Mutating a minibinder against a YhgA-like protein

The target is a putative transposase from Enterobacteriaceae, a YhgA-like domain-containing protein, and the sequence used here may be just one domain of it. The site is a leucine-rich surface formed by helices and a short loop.

Target sequence: MTHRSMAALTLLQKHIHQRDIATLTDQLVTLLMADTLSSPLVMTLIQYLIQAGESADSEAFVRELAQRVPQHGDALMTIAQQLEQKGIEKGIEKGIQLGEQRGIEKGRYEGGREATLKIARTMLQNGIDSSTVMKMTGLTEDDLAQIRH

Starting 69-residue binder: MSEEEIKEISRKLLENLLKELVKEAKENGASSKSIKELVEAILNYAYPDDEDAKEWKKKIYKKMVKLLD

Predicted structure:
């Protein structure tokens, strides 16, 4: 059982989580379109749930809700835009997790530098400037040069 | 603060949120089926395949179903 085995388990968990997101989205749309839940309560629910998931998955979830539920579209799109920016920032410094997910697997601690490099690569790919990436990750310019190329 | 205390606080927050969701949806005429399905979907999203939370999820689901009575 090696780092490859931990990576495979992580990918499987992501696939399962994607199916749960689709189900959640369908059920939320049903109730929101029937006007049975208020905006403040929905926004509170969404904010709670996005702390449980990865930033990219949470952003996609909120964007889909905004498309399918026009009466909440502006508020949901604002949250999605904030998630895009804040998720990158918080994924490095404070991986805010639900209580159970707060106990991150041992592999995460052991792969701290690798995780930092992956985050930096993602930030660069999303157009975040190198100066900001260095500030947020603690990486040097040499580190970024190696992963950018 | 201990990992168990943070876990308890996080679970309590979701439980309270679900209580409000159930009450509001019921008052606004949502069907019991739709409410139960939403509650289950939220619990599975927040705690996917988590053996540590399995019994807690079942307990909370039952509590929410009782609010629909």
């Amino acid at each position: 059982m090696t780092h490859r085995s931990m990576a495979a388990l992580t990918l499987l968990q992501k696939h399962i989580h994607q199916r749960d997101i689709a189900t959640l989205t369908d059920q939320l749309v049903t109730l929101l379109m029937a006007d049975t839940l208020s905006s403040p309560l929905v926004m509170t629910l969404i904010q709670y749930l996005i702390q449980a998931g990865e930033s990219a998955d949470s952003e996609a979830f909120v964007r889909e809700l905004a498309q399918r539920v026009p009466q909440h579209g502006d508020a949901l799109m604002t949250i999605a835009q904030q998630l895009e920016q804040k998720g990158i920032e918080k994924g490095i410094e404070k991986g805010i997790q639900l209580g159970e997910q707060r106990g991150i697997e041992k592999g995460r601690y052991e792969g701290g530098r690798e995780a930092t490099l992956k985050i930096a690569r993602t930030m660069l790919q999303n157009g975040i400037d190198s100066s900001t990436v260095m500030k947020m990750t603690g990486l040097t310019e040499d580190d970024l040069a190696q992963i950018r190329h | 603060m201990s990992e168990e205390e943070i876990k308890e606080i996080s679970r309590k927050l979701l439980e309270n949120l679900l209580k409000e969701l159930v009450k509001e949806a019921k008052e606004n005429g949502a069907s019991s089926k739709s409410i139960k399905e939403l509650v289950e979907a939220i619990l599975n999203y927040a705690y996917p395949d988590d053996e540590d939370a399995k019994e807690w999820k079942k307990k909370i689901y039952k509590k929410m179903v009782k609010l629909l009575d």

The binder's first helix runs past target Y48, L45 and L41 to the loop at target T36 to S38. Its second helix lies against target L24, Q27 and L31. Each mutant is compared with the parent sequence, meaning the best binder so far, and residues belong to the binder unless marked as the target's. All structures and outcomes here are predictions, with no affinity measurements behind them.

What does S34->I + N44->E do on the second helix?

Result: The mutant ranks about the same, so the parent stays. I34 rests against target L31, which serine only grazed, while position 44 loses its faint contact with target D20. The binder also shifts, with no net benefit.

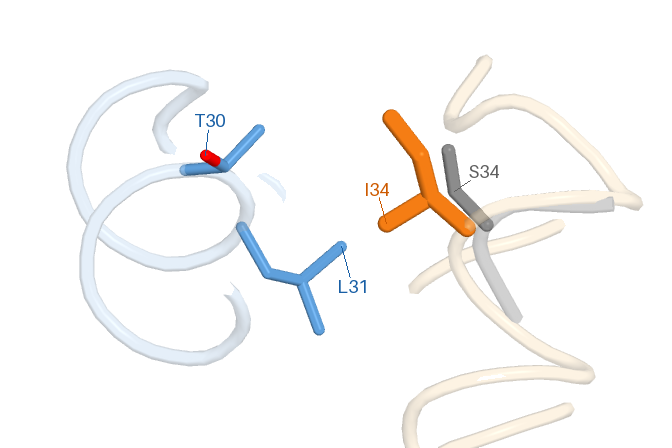
S34->I near target T30 and L31, with the old binder overlaid on the new pose, the old side chain gray, the new one orange and target residues blue. In every panel, a dashed line is a polar contact in that particular model; the text follows the consensus of the predictions, so the two can differ.

How does L13->E + L38->A, which removes two interface leucines, fare?

Result: Predicted affinity increases, and this becomes the parent sequence. Position 13 largely lets go of target Y48, and A38 keeps target L31 but gives up target Q27 and L28. Neighbors fill in: A41 reaches target Q27, I42 target L28, and L21 target L31. The smaller alanine may let the helices settle closer, though neither mutation is tested alone.

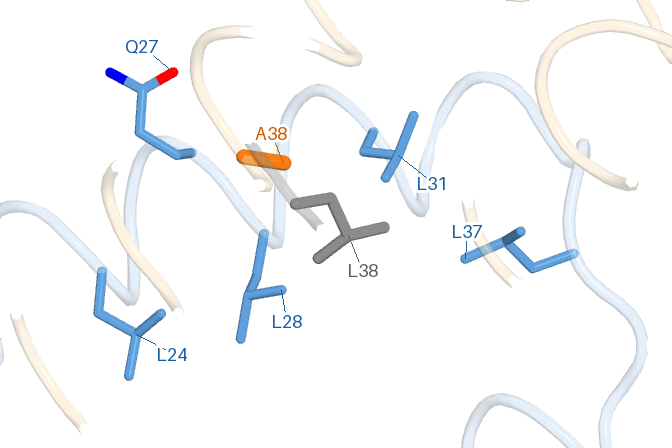
L38->A among target L24, Q27, L28, L31 and L37.

What about E13->N + L21->I on the first helix?

Result: Predicted affinity is essentially unchanged, and neither mutation is kept. N13 has no lasting contact, and I21 trades target L31 for target L41 and L45 while keeping target L37. It looks like an even exchange of hydrophobic contacts.

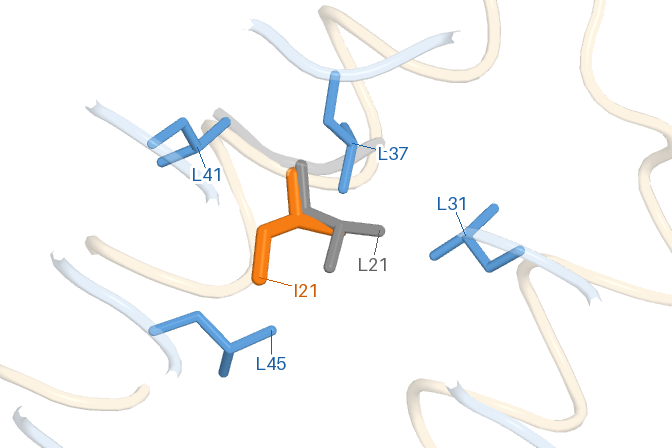
L21->I with target L31, L37, L41 and L45.

What happens when E24->W + E37->V replaces two glutamates?

Result: The mutant ranks far worse, and no reliable complex emerges. In the parent, E24 hydrogen-bonds to both the backbone and side chain of target S38, while E37 lies against target Q27. Tryptophan cannot accept hydrogen bonds as a carboxylate does, a plausible cause of the drop.

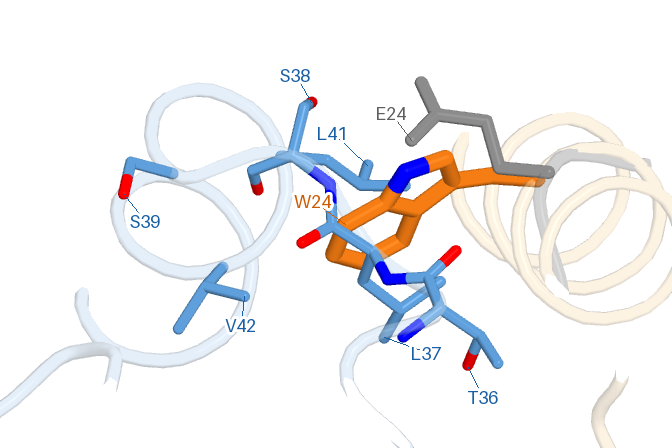
E24->W overlaid on the parent's pose, near target L37, S38 and L41.

Where does S10->R + A46->H land?

Result: It underperforms in silico. R10 keeps the backbone hydrogen bond to target Y48, loses serine's other bond to it, and gains one to target Q51. H46 presses against target Y48 and L49, where alanine made little contact. The added contacts do not explain the loss, though position 46 may be short of room.

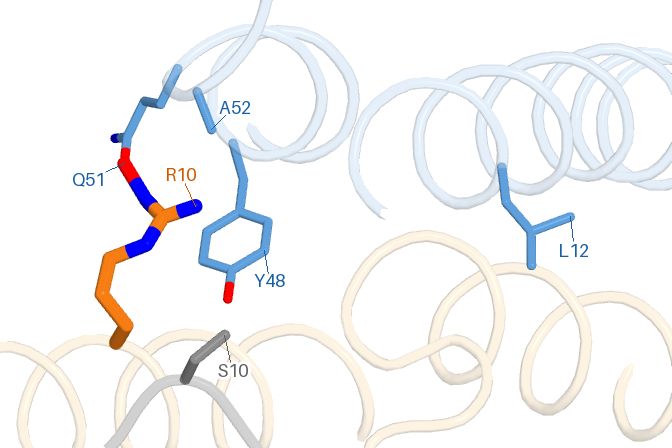
S10->R with target L12, Y48, Q51 and A52.

Does A41->T + Y47->A change anything?

Result: This is expected to be a weaker binder. T41 loses target L24, and the binder's loop residue 47 loses target L12. The pose shifts, separating L21 from target L31 and I42 from target L28. Either a branched threonine in a tight spot or the missing ring could be responsible.

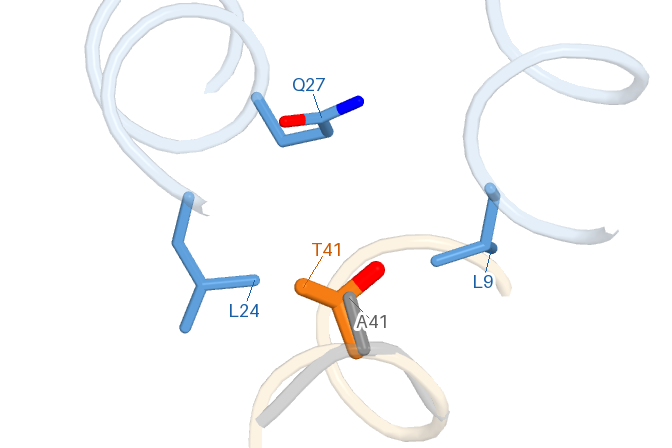
A41->T near target L9, L24 and Q27, with the old binder overlaid on the new pose.

How does S10->W + P48->E compare?

Result: Predicted affinity decreases. W10 spreads across target M6, Y48 and Q51 but retains only the backbone hydrogen bond. In the binder's loop, E48 gives up proline's packing against target H15 and R19. Losing that packing, or proline's rigidity, may outweigh anything tryptophan adds.

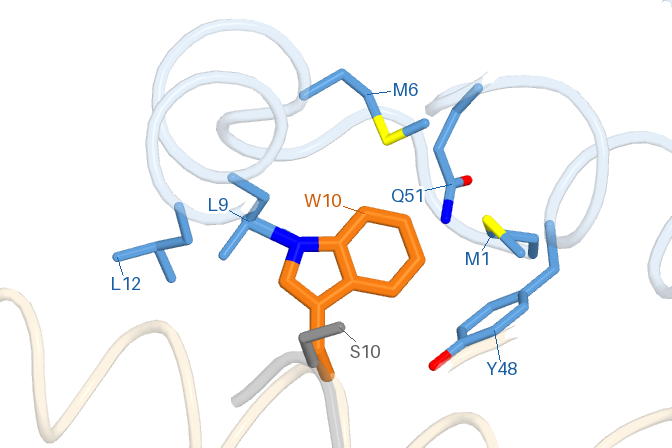
S10->W near target M6, L9, Y48 and Q51.

What comes of pairing S10->R + S34->I?

Result: The pair outperforms the parent in silico and is carried forward. R10 again lies along target Y48 and hydrogen-bonds to target Q51, while I34 covers target T30 and L31, which serine hardly reached. Since R10 also appears in a losing mutant of the same parent, its partner matters: I34 may help, H46 may hurt, or both.

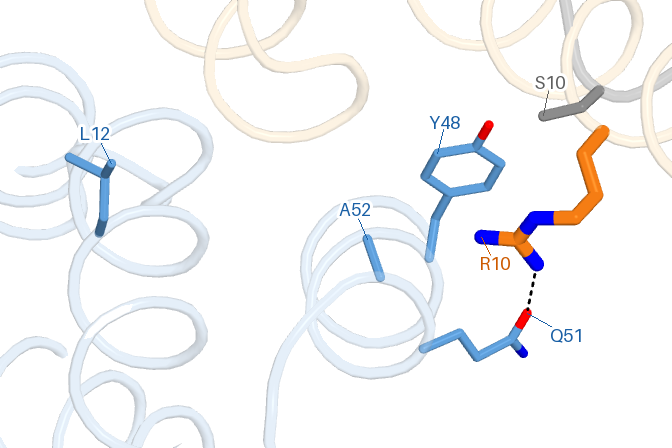
S10->R beside target L12, Y48, Q51 and A52.

What do the two aromatics of R10->Y + L17->F do?

Result: Predicted affinity decreases sharply, and the binder cannot be placed with confidence. The parent's L17 nestles among target T44, L45 and Y48, where a rigid phenyl ring may not fit. Arginine's hydrogen bond to target Q51 is also removed.

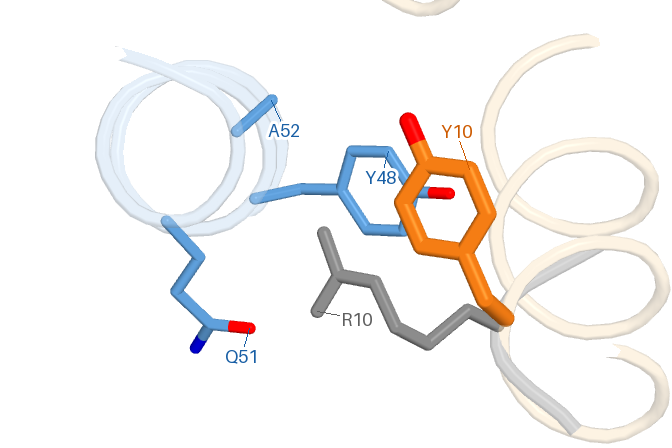
R10->Y overlaid on the parent's pose, with target Y48, Q51 and A52.

And R10->Y + L17->M?

Result: This one ranks worse than the parent. M17 keeps leucine's contacts, while Y10 still touches target Y48 and Q51 but lacks the hydrogen bond to the latter. Only position 17 differs from the previous mutant, so methionine is better tolerated here than phenylalanine, probably because it can flex.

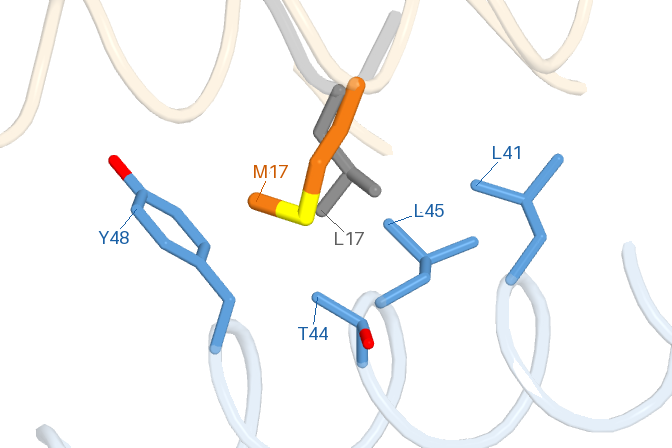
L17->M with target L41, T44, L45 and Y48.

What is the effect of E24->F + A46->Y?

Result: A far weaker binder is expected, with no dependable pose. Phenylalanine cannot reproduce glutamate's hydrogen bonds to target S38, and tyrosine adds bulk near target Y48. Either could disrupt the fit.

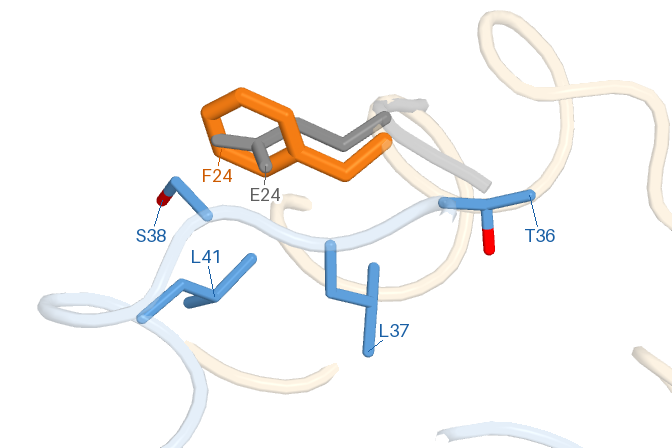
E24->F overlaid on the parent's pose, with target T36, L37, S38 and L41.

How does the second helix take E37->N + Y45->L?

Result: The mutant ranks better and becomes the parent sequence. N37 sits against target Q27, which glutamate now only brushed. L45 keeps target L24 and L49 but drops target I21 and R19, including a backbone hydrogen bond, and N44 gains target L24. E24 also loses its bond to the side chain of target S38. A compact leucine may suit this leucine-rich patch well enough to offset the losses, but the credit belongs to the pair.

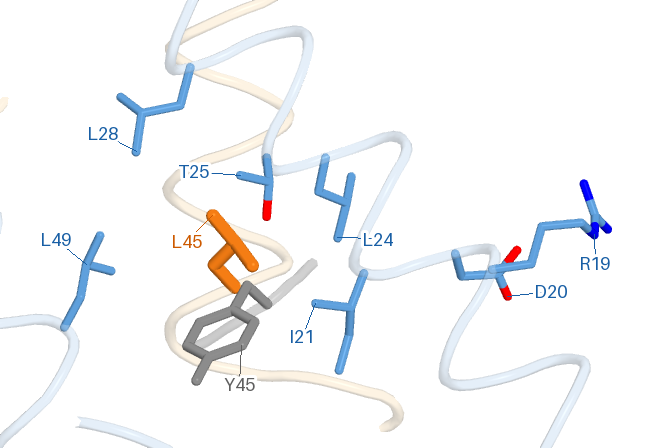
Y45->L among target R19, I21, L24 and L49.

What follows from G29->S + N44->W?

Result: The ranking holds about level, and the parent stays. S29 makes no stable contact, and W44 touches target L24 just as asparagine did. Hydrogen bonds appear elsewhere, to target Q27 and S38, while R10 loses its packing against target Q51.

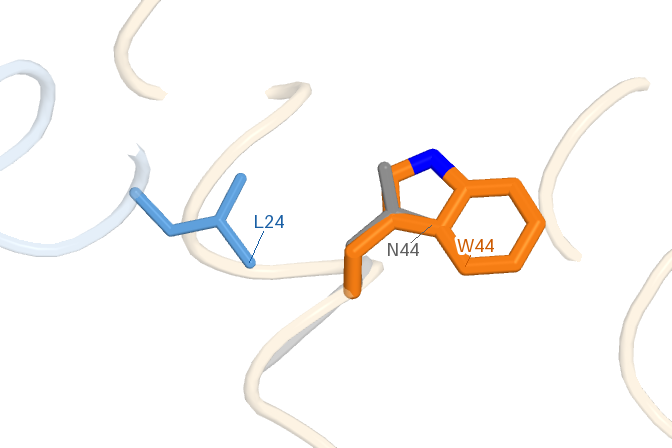
N44->W beside target L24.

What if two alanines grow, as in A25->M + A46->Q?

Result: The mutant underperforms in silico by a wide margin. M25 reaches target L31, T36 and L37, and Q46 meets target Y48. Meanwhile L21 and I34 both lose target L31, and I34 loses target T30 too. Methionine may be displacing good packing, although Q46 could also contribute.

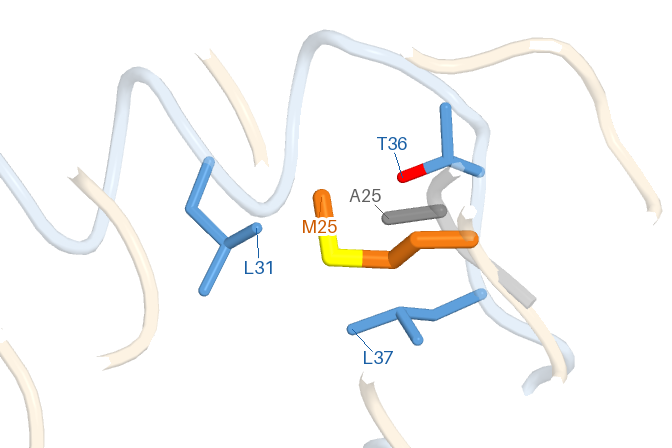
A25->M with target L31, T36 and L37.

How does E3->P + L17->I perform?

Result: Predicted affinity stays about the same, so the parent is retained. Position 3 has no lasting target contact either way. I17 keeps target T44 and L45 and adds target Y48, suggesting that an aliphatic side chain of leucine's size can stand in.

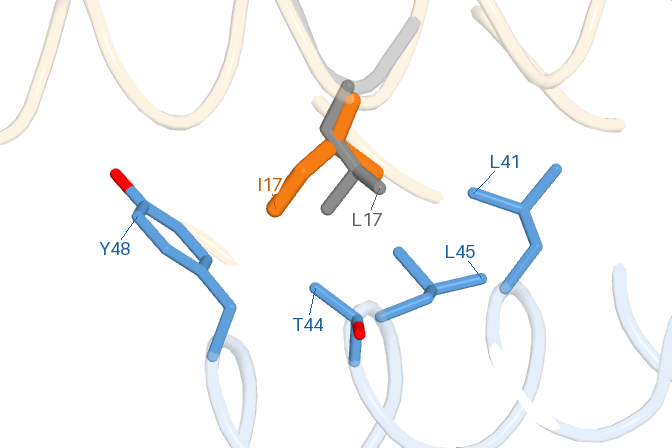
L17->I with target L41, T44, L45 and Y48.

What about the adjacent mutations E24->V + A25->N?

Result: They rank far worse and yield no trustworthy complex. Valine's side chain cannot hydrogen-bond to the backbone of target S38, and asparagine puts a larger, polar group near target L31 and L37. Both are plausible liabilities.

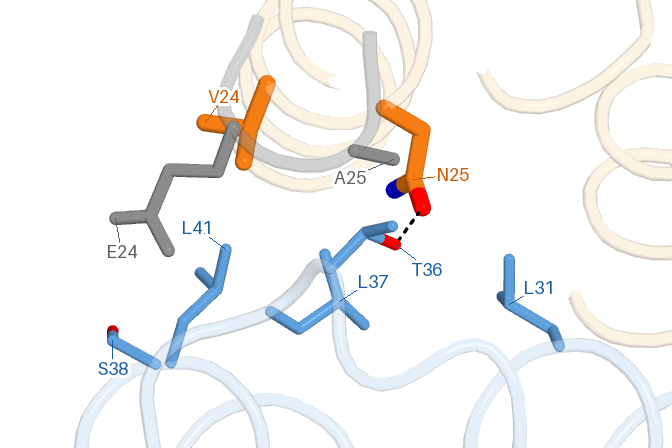
E24->V + A25->N near target L31, T36, L37, S38 and L41.

Where does R10->N + A30->W leave the binder?

Result: Predicted affinity decreases steeply, and the pose is uncertain. Asparagine is probably too short to match arginine's reach to target Q51. A30 sits in the binder's loop directly against target T36, where tryptophan may not fit.

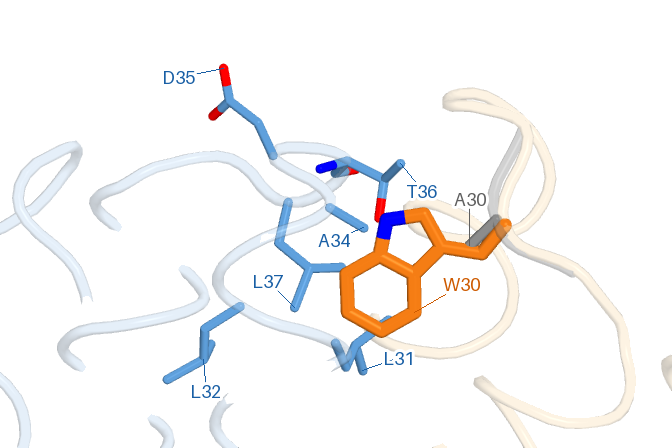
A30->W overlaid on the parent's pose, near target L31, D35, T36 and L37.

The best design combines L13->E + L38->A, S10->R + S34->I and E37->N + Y45->L. It ranks far better than the start and has a confidently predicted interface.

Final sequence: MSEEEIKEIRRKELENLLKELVKEAKENGASSKIIKNAVEAILNLAYPDDEDAKEWKKKIYKKMVKLLD

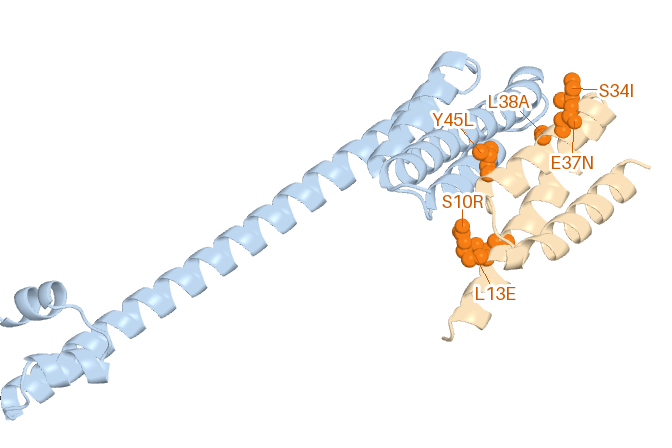
The final complex, with the target pale blue, the binder pale orange and side chains that differ from the start as orange spheres.

So what does this target want? The predictions favor medium-sized aliphatic side chains over its leucines: L17 on target T44 and L45, L21 and I34 around target L31, I42 on target L28 and L45, and binder L45 on target L24 and L49. Isoleucine appears acceptable at 17 and 21, and small alanines at 38 and 41 seem to allow close packing, with N37 alongside on target Q27.

Around that core, they favor polar anchors: R10 hydrogen-bonding to target Y48 and Q51, and E24 and N28 to the backbone of target S38 and T36, respectively. Every mutant that swaps E24 for a hydrophobic residue ranks far worse, though each carries a second mutation. The predictions also argue against phenylalanine at 17 and, more tentatively because the changes are paired, against enlarging the alanines at 25, 30, 41 and 46. On this surface, a side chain that fits with its neighbors appears to matter more than one that simply touches more of the target.